# Nanobody substitutions against a mycobacterial SCP domain

The target was an SCP domain-containing protein from Mycobacteriaceae.

Target sequence: MTRKIFGSPPTCVAAAMLCVATLAVGSPAQASGDEGDAVLDLINATRAANGCGPLALNPQLTAAAARHALDVLHNGAEGHVGTDGSSISQRVRDAGYATNGSVGEVVFWGTGAARNPAAAVQWWMNSPGHRAIITDCGFTEAGFSAVSNGRKMSAAGDFGKR

Starting nanobody, numbered sequentially along the chain: QVQLVESGGGLVQAGDSLTLSCAASGRTSSIALMGWFRQHPGKEREFVASIFWLRGRTYYADSVKGRFTISRDDVKNMVYLQMNSLKPEDTAVYYCAAYALVPVGGVPVLTNYWGQGTQVTVSS

A model of the two together, with the target as the first chain:
Amino acid sequence: MTRKIFGSPPTCVAAAMLCVATLAVGSPAQASGDEGDAVLDLINATRAANGCGPLALNPQLTAAAARHALDVLHNGAEGHVGTDGSSISQRVRDAGYATNGSVGEVVFWGTGAARNPAAAVQWWMNSPGHRAIITDCGFTEAGFSAVSNGRKMSAAGDFGKR
Amino acid sequence: QVQLVESGGGLVQAGDSLTLSCAASGRTSSIALMGWFRQHPGKEREFVASIFWLRGRTYYADSVKGRFTISRDDVKNMVYLQMNSLKPEDTAVYYCAAYALVPVGGVPVLTNYWGQGTQVTVSS
Repeated sequence: MTRKIFGSPPTCVAAAMLCVATLAVGSPAQASGDEGDAVLDLINATRAANGCGPLALNPQLTAAAARHALDVLHNGAEGHVGTDGSSISQRVRDAGYATNGSVGEVVFWGTGAARNPAAAVQWWMNSPGHRAIITDCGFTEAGFSAVSNGRKMSAAGDFGKR
Repeated sequence: QVQLVESGGGLVQAGDSLTLSCAASGRTSSIALMGWFRQHPGKEREFVASIFWLRGRTYYADSVKGRFTISRDDVKNMVYLQMNSLKPEDTAVYYCAAYALVPVGGVPVLTNYWGQGTQVTVSS
């Protein structure tokens, strides 16, 4: 799942990474190489259908998500640990998002037809760990990044509350 | 479920314009976004354009930006693709797609639906 769109069982990014938090290159031209806003729109539509309030866009969570999406795209990161060893909480804190609550992260990459925001949201909702993060009505803020290099698209989203 | 029917394909000459239409029927109230994909002979289906249902935000593939425009009619549940300045490279089967929030085991998840496709052929 995290490296392929077909054939493999979905790679669930574990909900345990969400629970650790106590205190996460070039889409086609309209998105100017980042389609994070399209992802957020789909996430909020999905949350509304699941009885949750909308997530407000947060610039710090967006920066944390962009850092990890680029790491997945360029450096081959495949889960919630960055190639520099960073955790979700470290990236969120490094971006300046201060919270005593939990944080969560969703991560995706795809090739070919899966290089689009809707594919990411579909895959997350078919993954129990990712679905639990997206449908956690306690989250109030998020940031997303969806970047492509022409062959691969990676997307990441970091969730928080304050 | 959601059913999609495309129309408006055909044979045109390079430089011409063409409008594709997609009619949605069925459980259309659950649609989150609609869009167009195309498939060139022997190639994978590729994204062309999309429009979000609630806020009307649009997205385009680089290869069509500035030439193609996606729009919608909420009353008729229609989505249109206006294709201007057509090139032979635009020759493909064009598919309408809808992404709807459909319960699976009681949980609304984003589910995609496809139309049958409509052929667009651009002669040089």

Every structure and binding outcome here came from computation rather than measurement.

## CDR3 against the target helices

The first design, P108→T in CDR3, was predicted to bind more tightly than the start. Threonine kept proline's contact with target A49 and its backbone hydrogen bond to target N50. The nanobody framework gained contacts with target A113 and N116, although two CDR3 interactions with target Q122 were lost. The benefit may therefore have come from a shift in the overall fit. This design became the current lead.

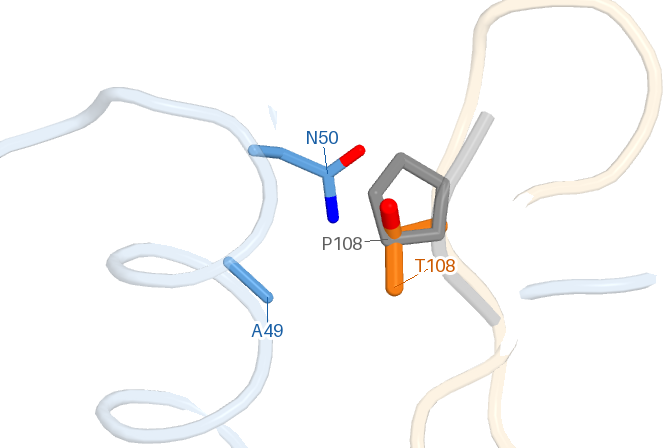
P108→T beside target A49 and N50, with the old side chain gray, the new one orange and target residues blue. Each close-up shows one of several predicted models, with close polar atoms joined by dashes; the text follows the consensus of the predictions, so the two can differ.

L110→M left predicted affinity essentially unchanged. Leucine lay against target V121 and Q122, and methionine also reached L42 and A118. A flexible hydrophobic chain seemed to be tolerated here, but its wider reach brought no advantage, so leucine stayed.

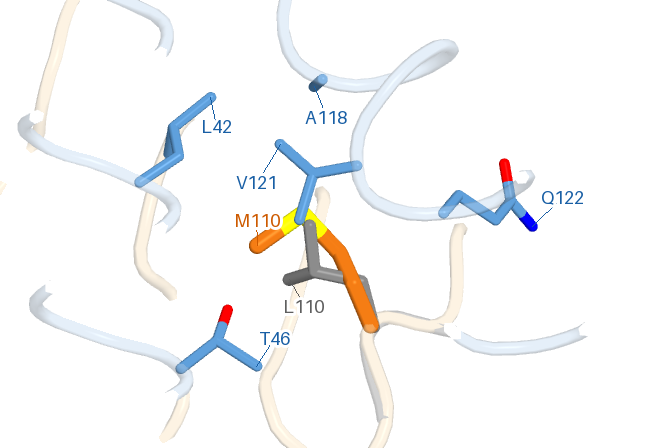
L110→M among target L42, A118, V121 and Q122.

With L110→W, predicted affinity decreased sharply. The complex could not be modelled reliably, so the new contacts were unknown. A rigid double ring was plausibly too bulky for the space leucine occupied beside target V121 and Q122.

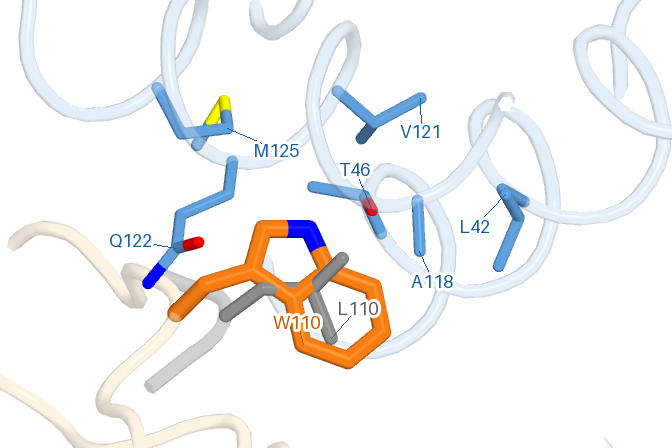
L110→W near target L42, V121, Q122 and M125.

Next door, V109→E was computed to be strongly unfavorable. Valine had rested on target M125, whereas glutamate formed a salt bridge with target R131. The ion pair apparently could not make up for the lost hydrophobic contact.

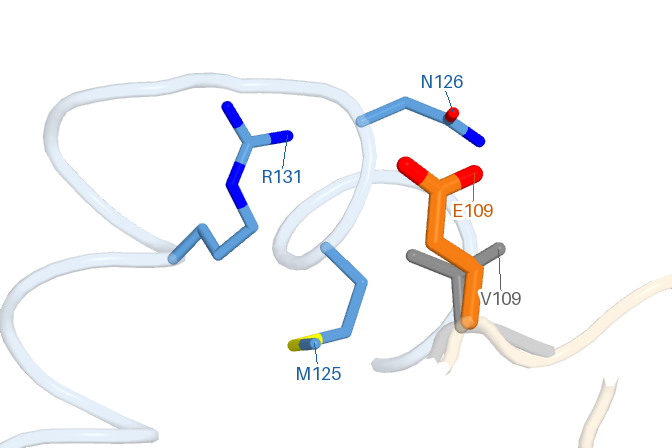
V109→E with target M125, N126 and R131.

The shorter acid, V109→D, was also far inferior by the score. No dependable binding geometry emerged for comparison with valine. Together, the two acids suggested that a charge, which is costly to strip of water, suited the surface at target M125 poorly.

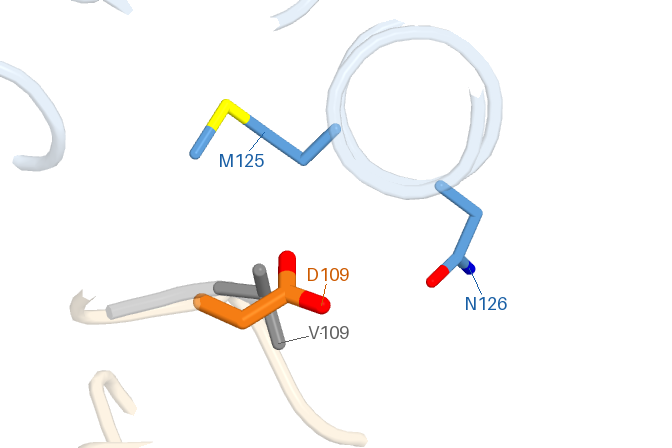
V109→D near target M125 and N126.

## CDR2 and the acidic patch

R57→S made no appreciable difference to predicted binding. Arginine had formed salt bridges with target D37 and D41, while serine made no lasting contact. Those bridges seemed to contribute little overall, as is common for ion pairs exposed to water. The current lead kept arginine.

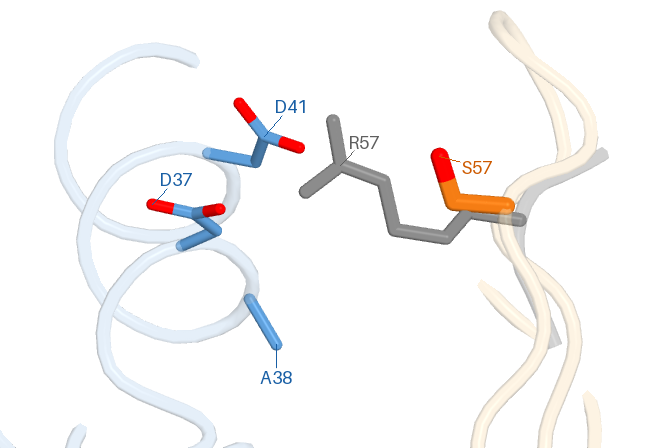
R57→S opposite target D37, A38 and D41.

Predicted affinity increased with R55→N. In the current lead, this arginine had no persistent partner on the target, and asparagine only grazed target D41. So light a contact did not readily explain the gain, though removing a long, unpaired charged chain near binder R57 may have helped. N55 was carried forward.

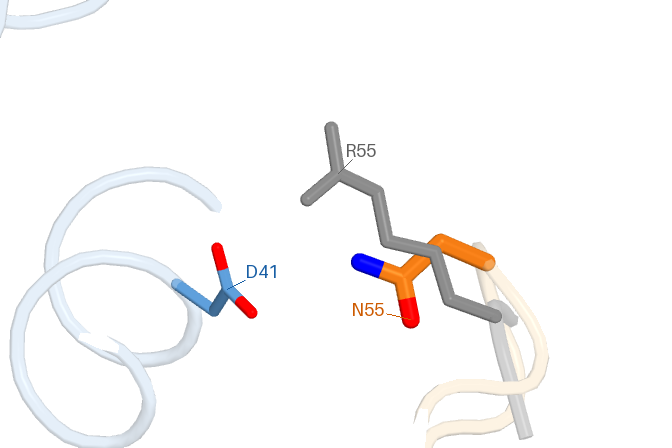
R55→N next to target D41.

## Along both sides of CDR3

Y99→P, near the beginning of CDR3, was predicted to bind much more weakly. Both residues touched target A118, but with proline, binder L110 lost its own contact with A118 and framework R45 lost a backbone hydrogen bond to target A113. Removing the aromatic ring and constraining the backbone may have unsettled the surrounding interface.

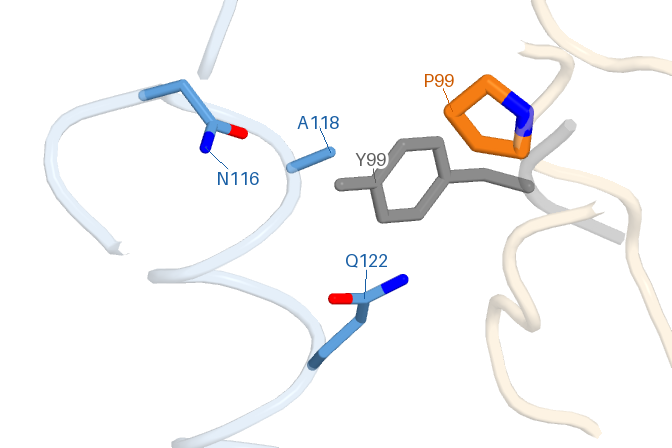
Y99→P beside target N116, A118 and Q122.

T108→S was inferior by the score. Serine preserved threonine's interactions with target A49 and N50 and even added a hydrogen bond to the A49 backbone, so the contacts did not explain the decline. Threonine's extra methyl group may have improved the fit or steadied the loop.

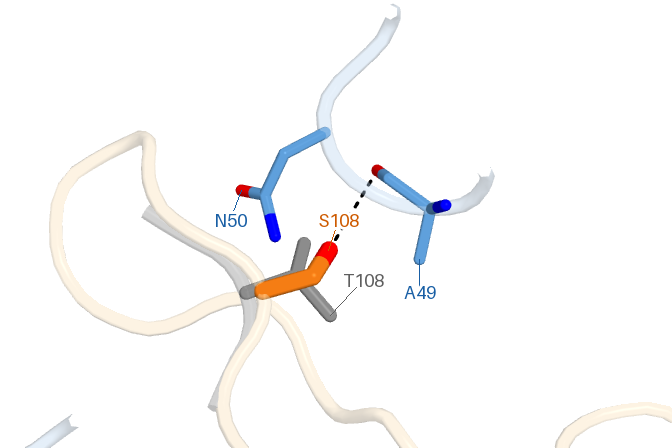
T108→S with target A49 and N50.

V107→D caused a large decrease in predicted affinity. Valine had leaned against target R131. Aspartate maintained that contact and added a salt bridge, while binder L110 lost its side-chain contact with target Q122. As at position 109, pairing an acid with R131 apparently did not repay the loss of a small hydrophobic residue.

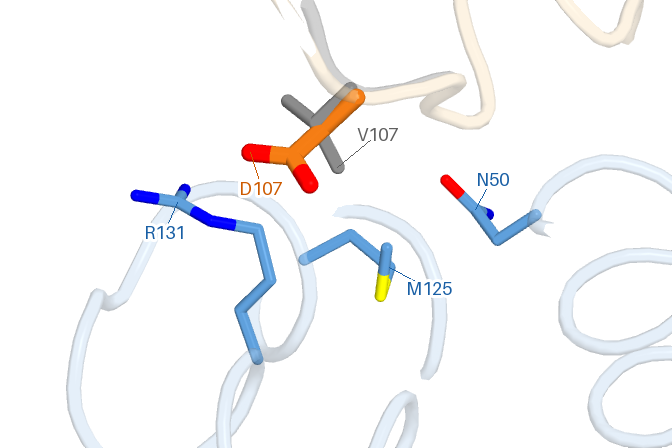
V107→D near target N50, M125 and R131.

## The surface around target L42

In CDR2, F52→W was computed to be unfavorable. Phenylalanine covered target D41 and L42. Tryptophan extended this to target A38, and binder L110 also came into contact with L42. The added contacts did not account for the outcome, but the larger ring may have fitted less comfortably against the helix.

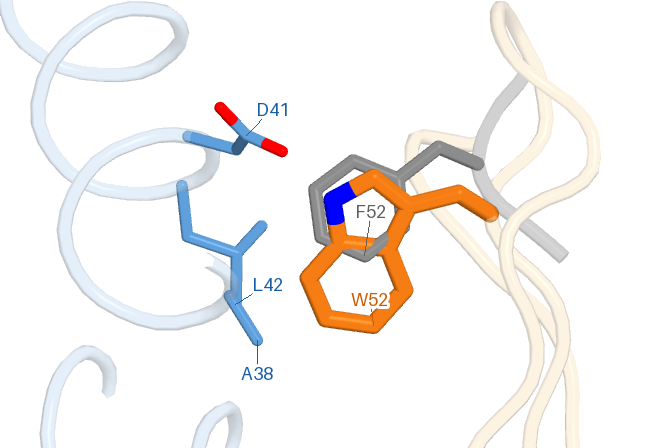
F52→W against target A38, D41 and L42.

The design carrying L110→Y was predicted to bind far more weakly. Tyrosine still touched target V121 and Q122, and it reached target L42 and hydrogen-bonded to its backbone. However, leucine's contact with target A118 and backbone hydrogen bond to Q122 disappeared, and binder L101 lost touch with target T46. Taken with tryptophan and methionine, this suggested that the site accepted flexible chains but lacked room for large rings.

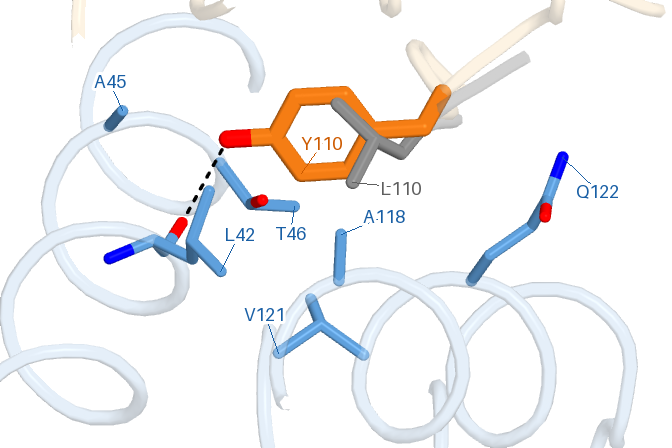
L110→Y among target L42, T46, A118, V121 and Q122.

## The flanks of CDR3

N112→I, toward the end of CDR3, was superior by the score. Asparagine's hydrogen bond to target Q122 gave way to a glancing contact. In CDR2, binder Y59 moved from target A38 to N116 and P117, while binder R57 picked up A38. The hydrogen bond seemed dispensable, and the gain may have arisen from this resettling. I112 joined the current lead.

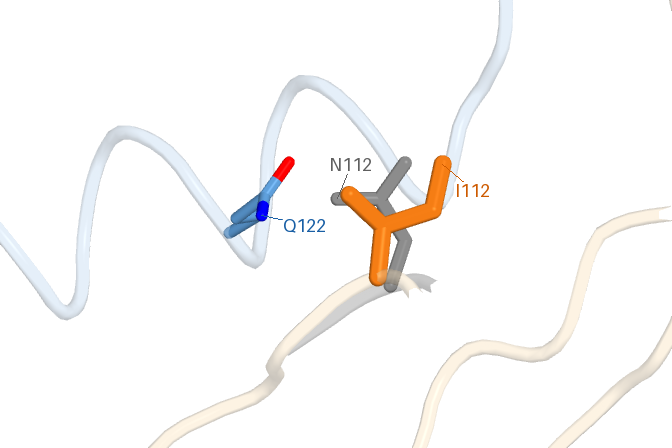
N112→I beside target Q122.

Y99→R was computed to be highly unfavorable. Tyrosine lay against target A118 and Q122, whereas arginine kept A118 and hydrogen-bonded to Q122. The CDR2 contacts gained with I112 were also lost. Since proline had fared similarly, the aromatic ring probably provided support that neither replacement could supply.

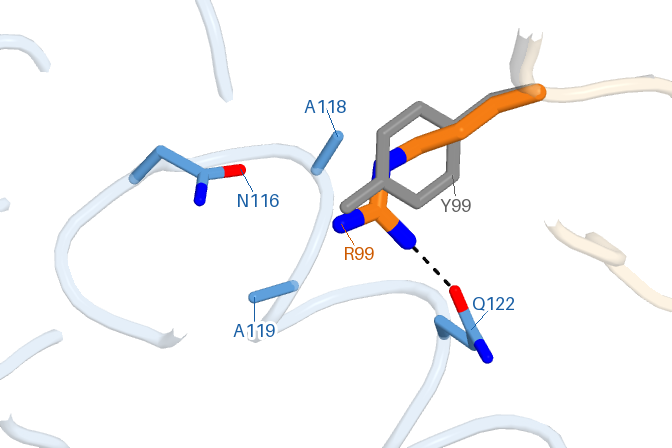
Y99→R near target N116, A118, A119 and Q122.

With L101→Y, the nanobody was predicted to bind more tightly. Tyrosine retained leucine's contacts with target A45, T46 and A49 and added hydrogen bonds to both the side chain and backbone of T46. Binder L110 also gained contact with target L42. The ring likely preserved the nonpolar fit while placing a hydroxyl within reach of polar partners, and the substitution was kept.

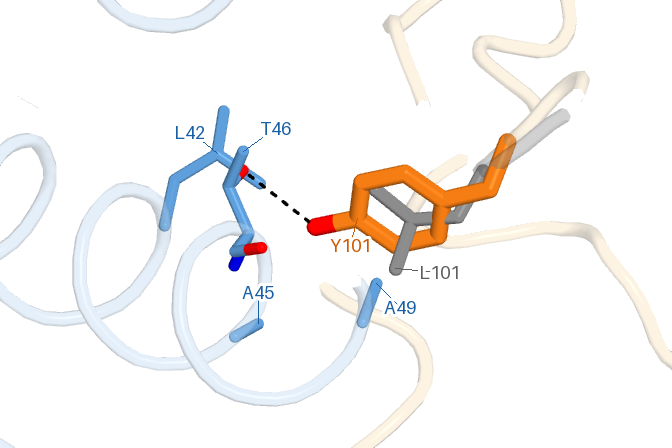
L101→Y against target L42, A45, T46 and A49.

## What the target favors

The best design combined R55→N + L101→Y + P108→T + N112→I and was predicted to bind far more tightly than the start, with a confidently modelled interface.

Final sequence: QVQLVESGGGLVQAGDSLTLSCAASGRTSSIALMGWFRQHPGKEREFVASIFWLNGRTYYADSVKGRFTISRDDVKNMVYLQMNSLKPEDTAVYYCAAYAYVPVGGVTVLTIYWGQGTQVTVSS

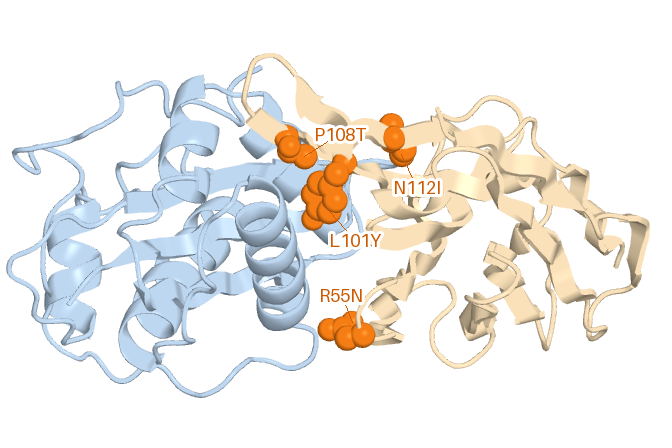
The whole final complex, with the target pale blue, the binder pale orange and side chains that differ from the start shown as orange spheres.

The predictions favored a closely fitted, largely nonpolar CDR3 spanning two target helices. Along the helix bearing target A45, T46 and A49, they preferred tyrosine at binder position 101 and threonine at 108. Facing target A118 and Q122, they preferred tyrosine at 99 and leucine or methionine at 110. Valines at 107 and 109 suited target R131 and M125, and isoleucine outperformed asparagine at 112.

In CDR2, the predictions favored phenylalanine at 52 over target L42 and neutral asparagine at 55, which hydrogen-bonded to target D41 in the final model. Position 57 did not need its charge.

The changes to avoid, by these predictions, were acids at 107 or 109, large aromatics at 110, tryptophan at 52, serine at 108, and proline or arginine at 99. An added salt bridge or hydrogen bond was no guarantee of higher predicted affinity, especially when it came at the expense of an existing nonpolar fit.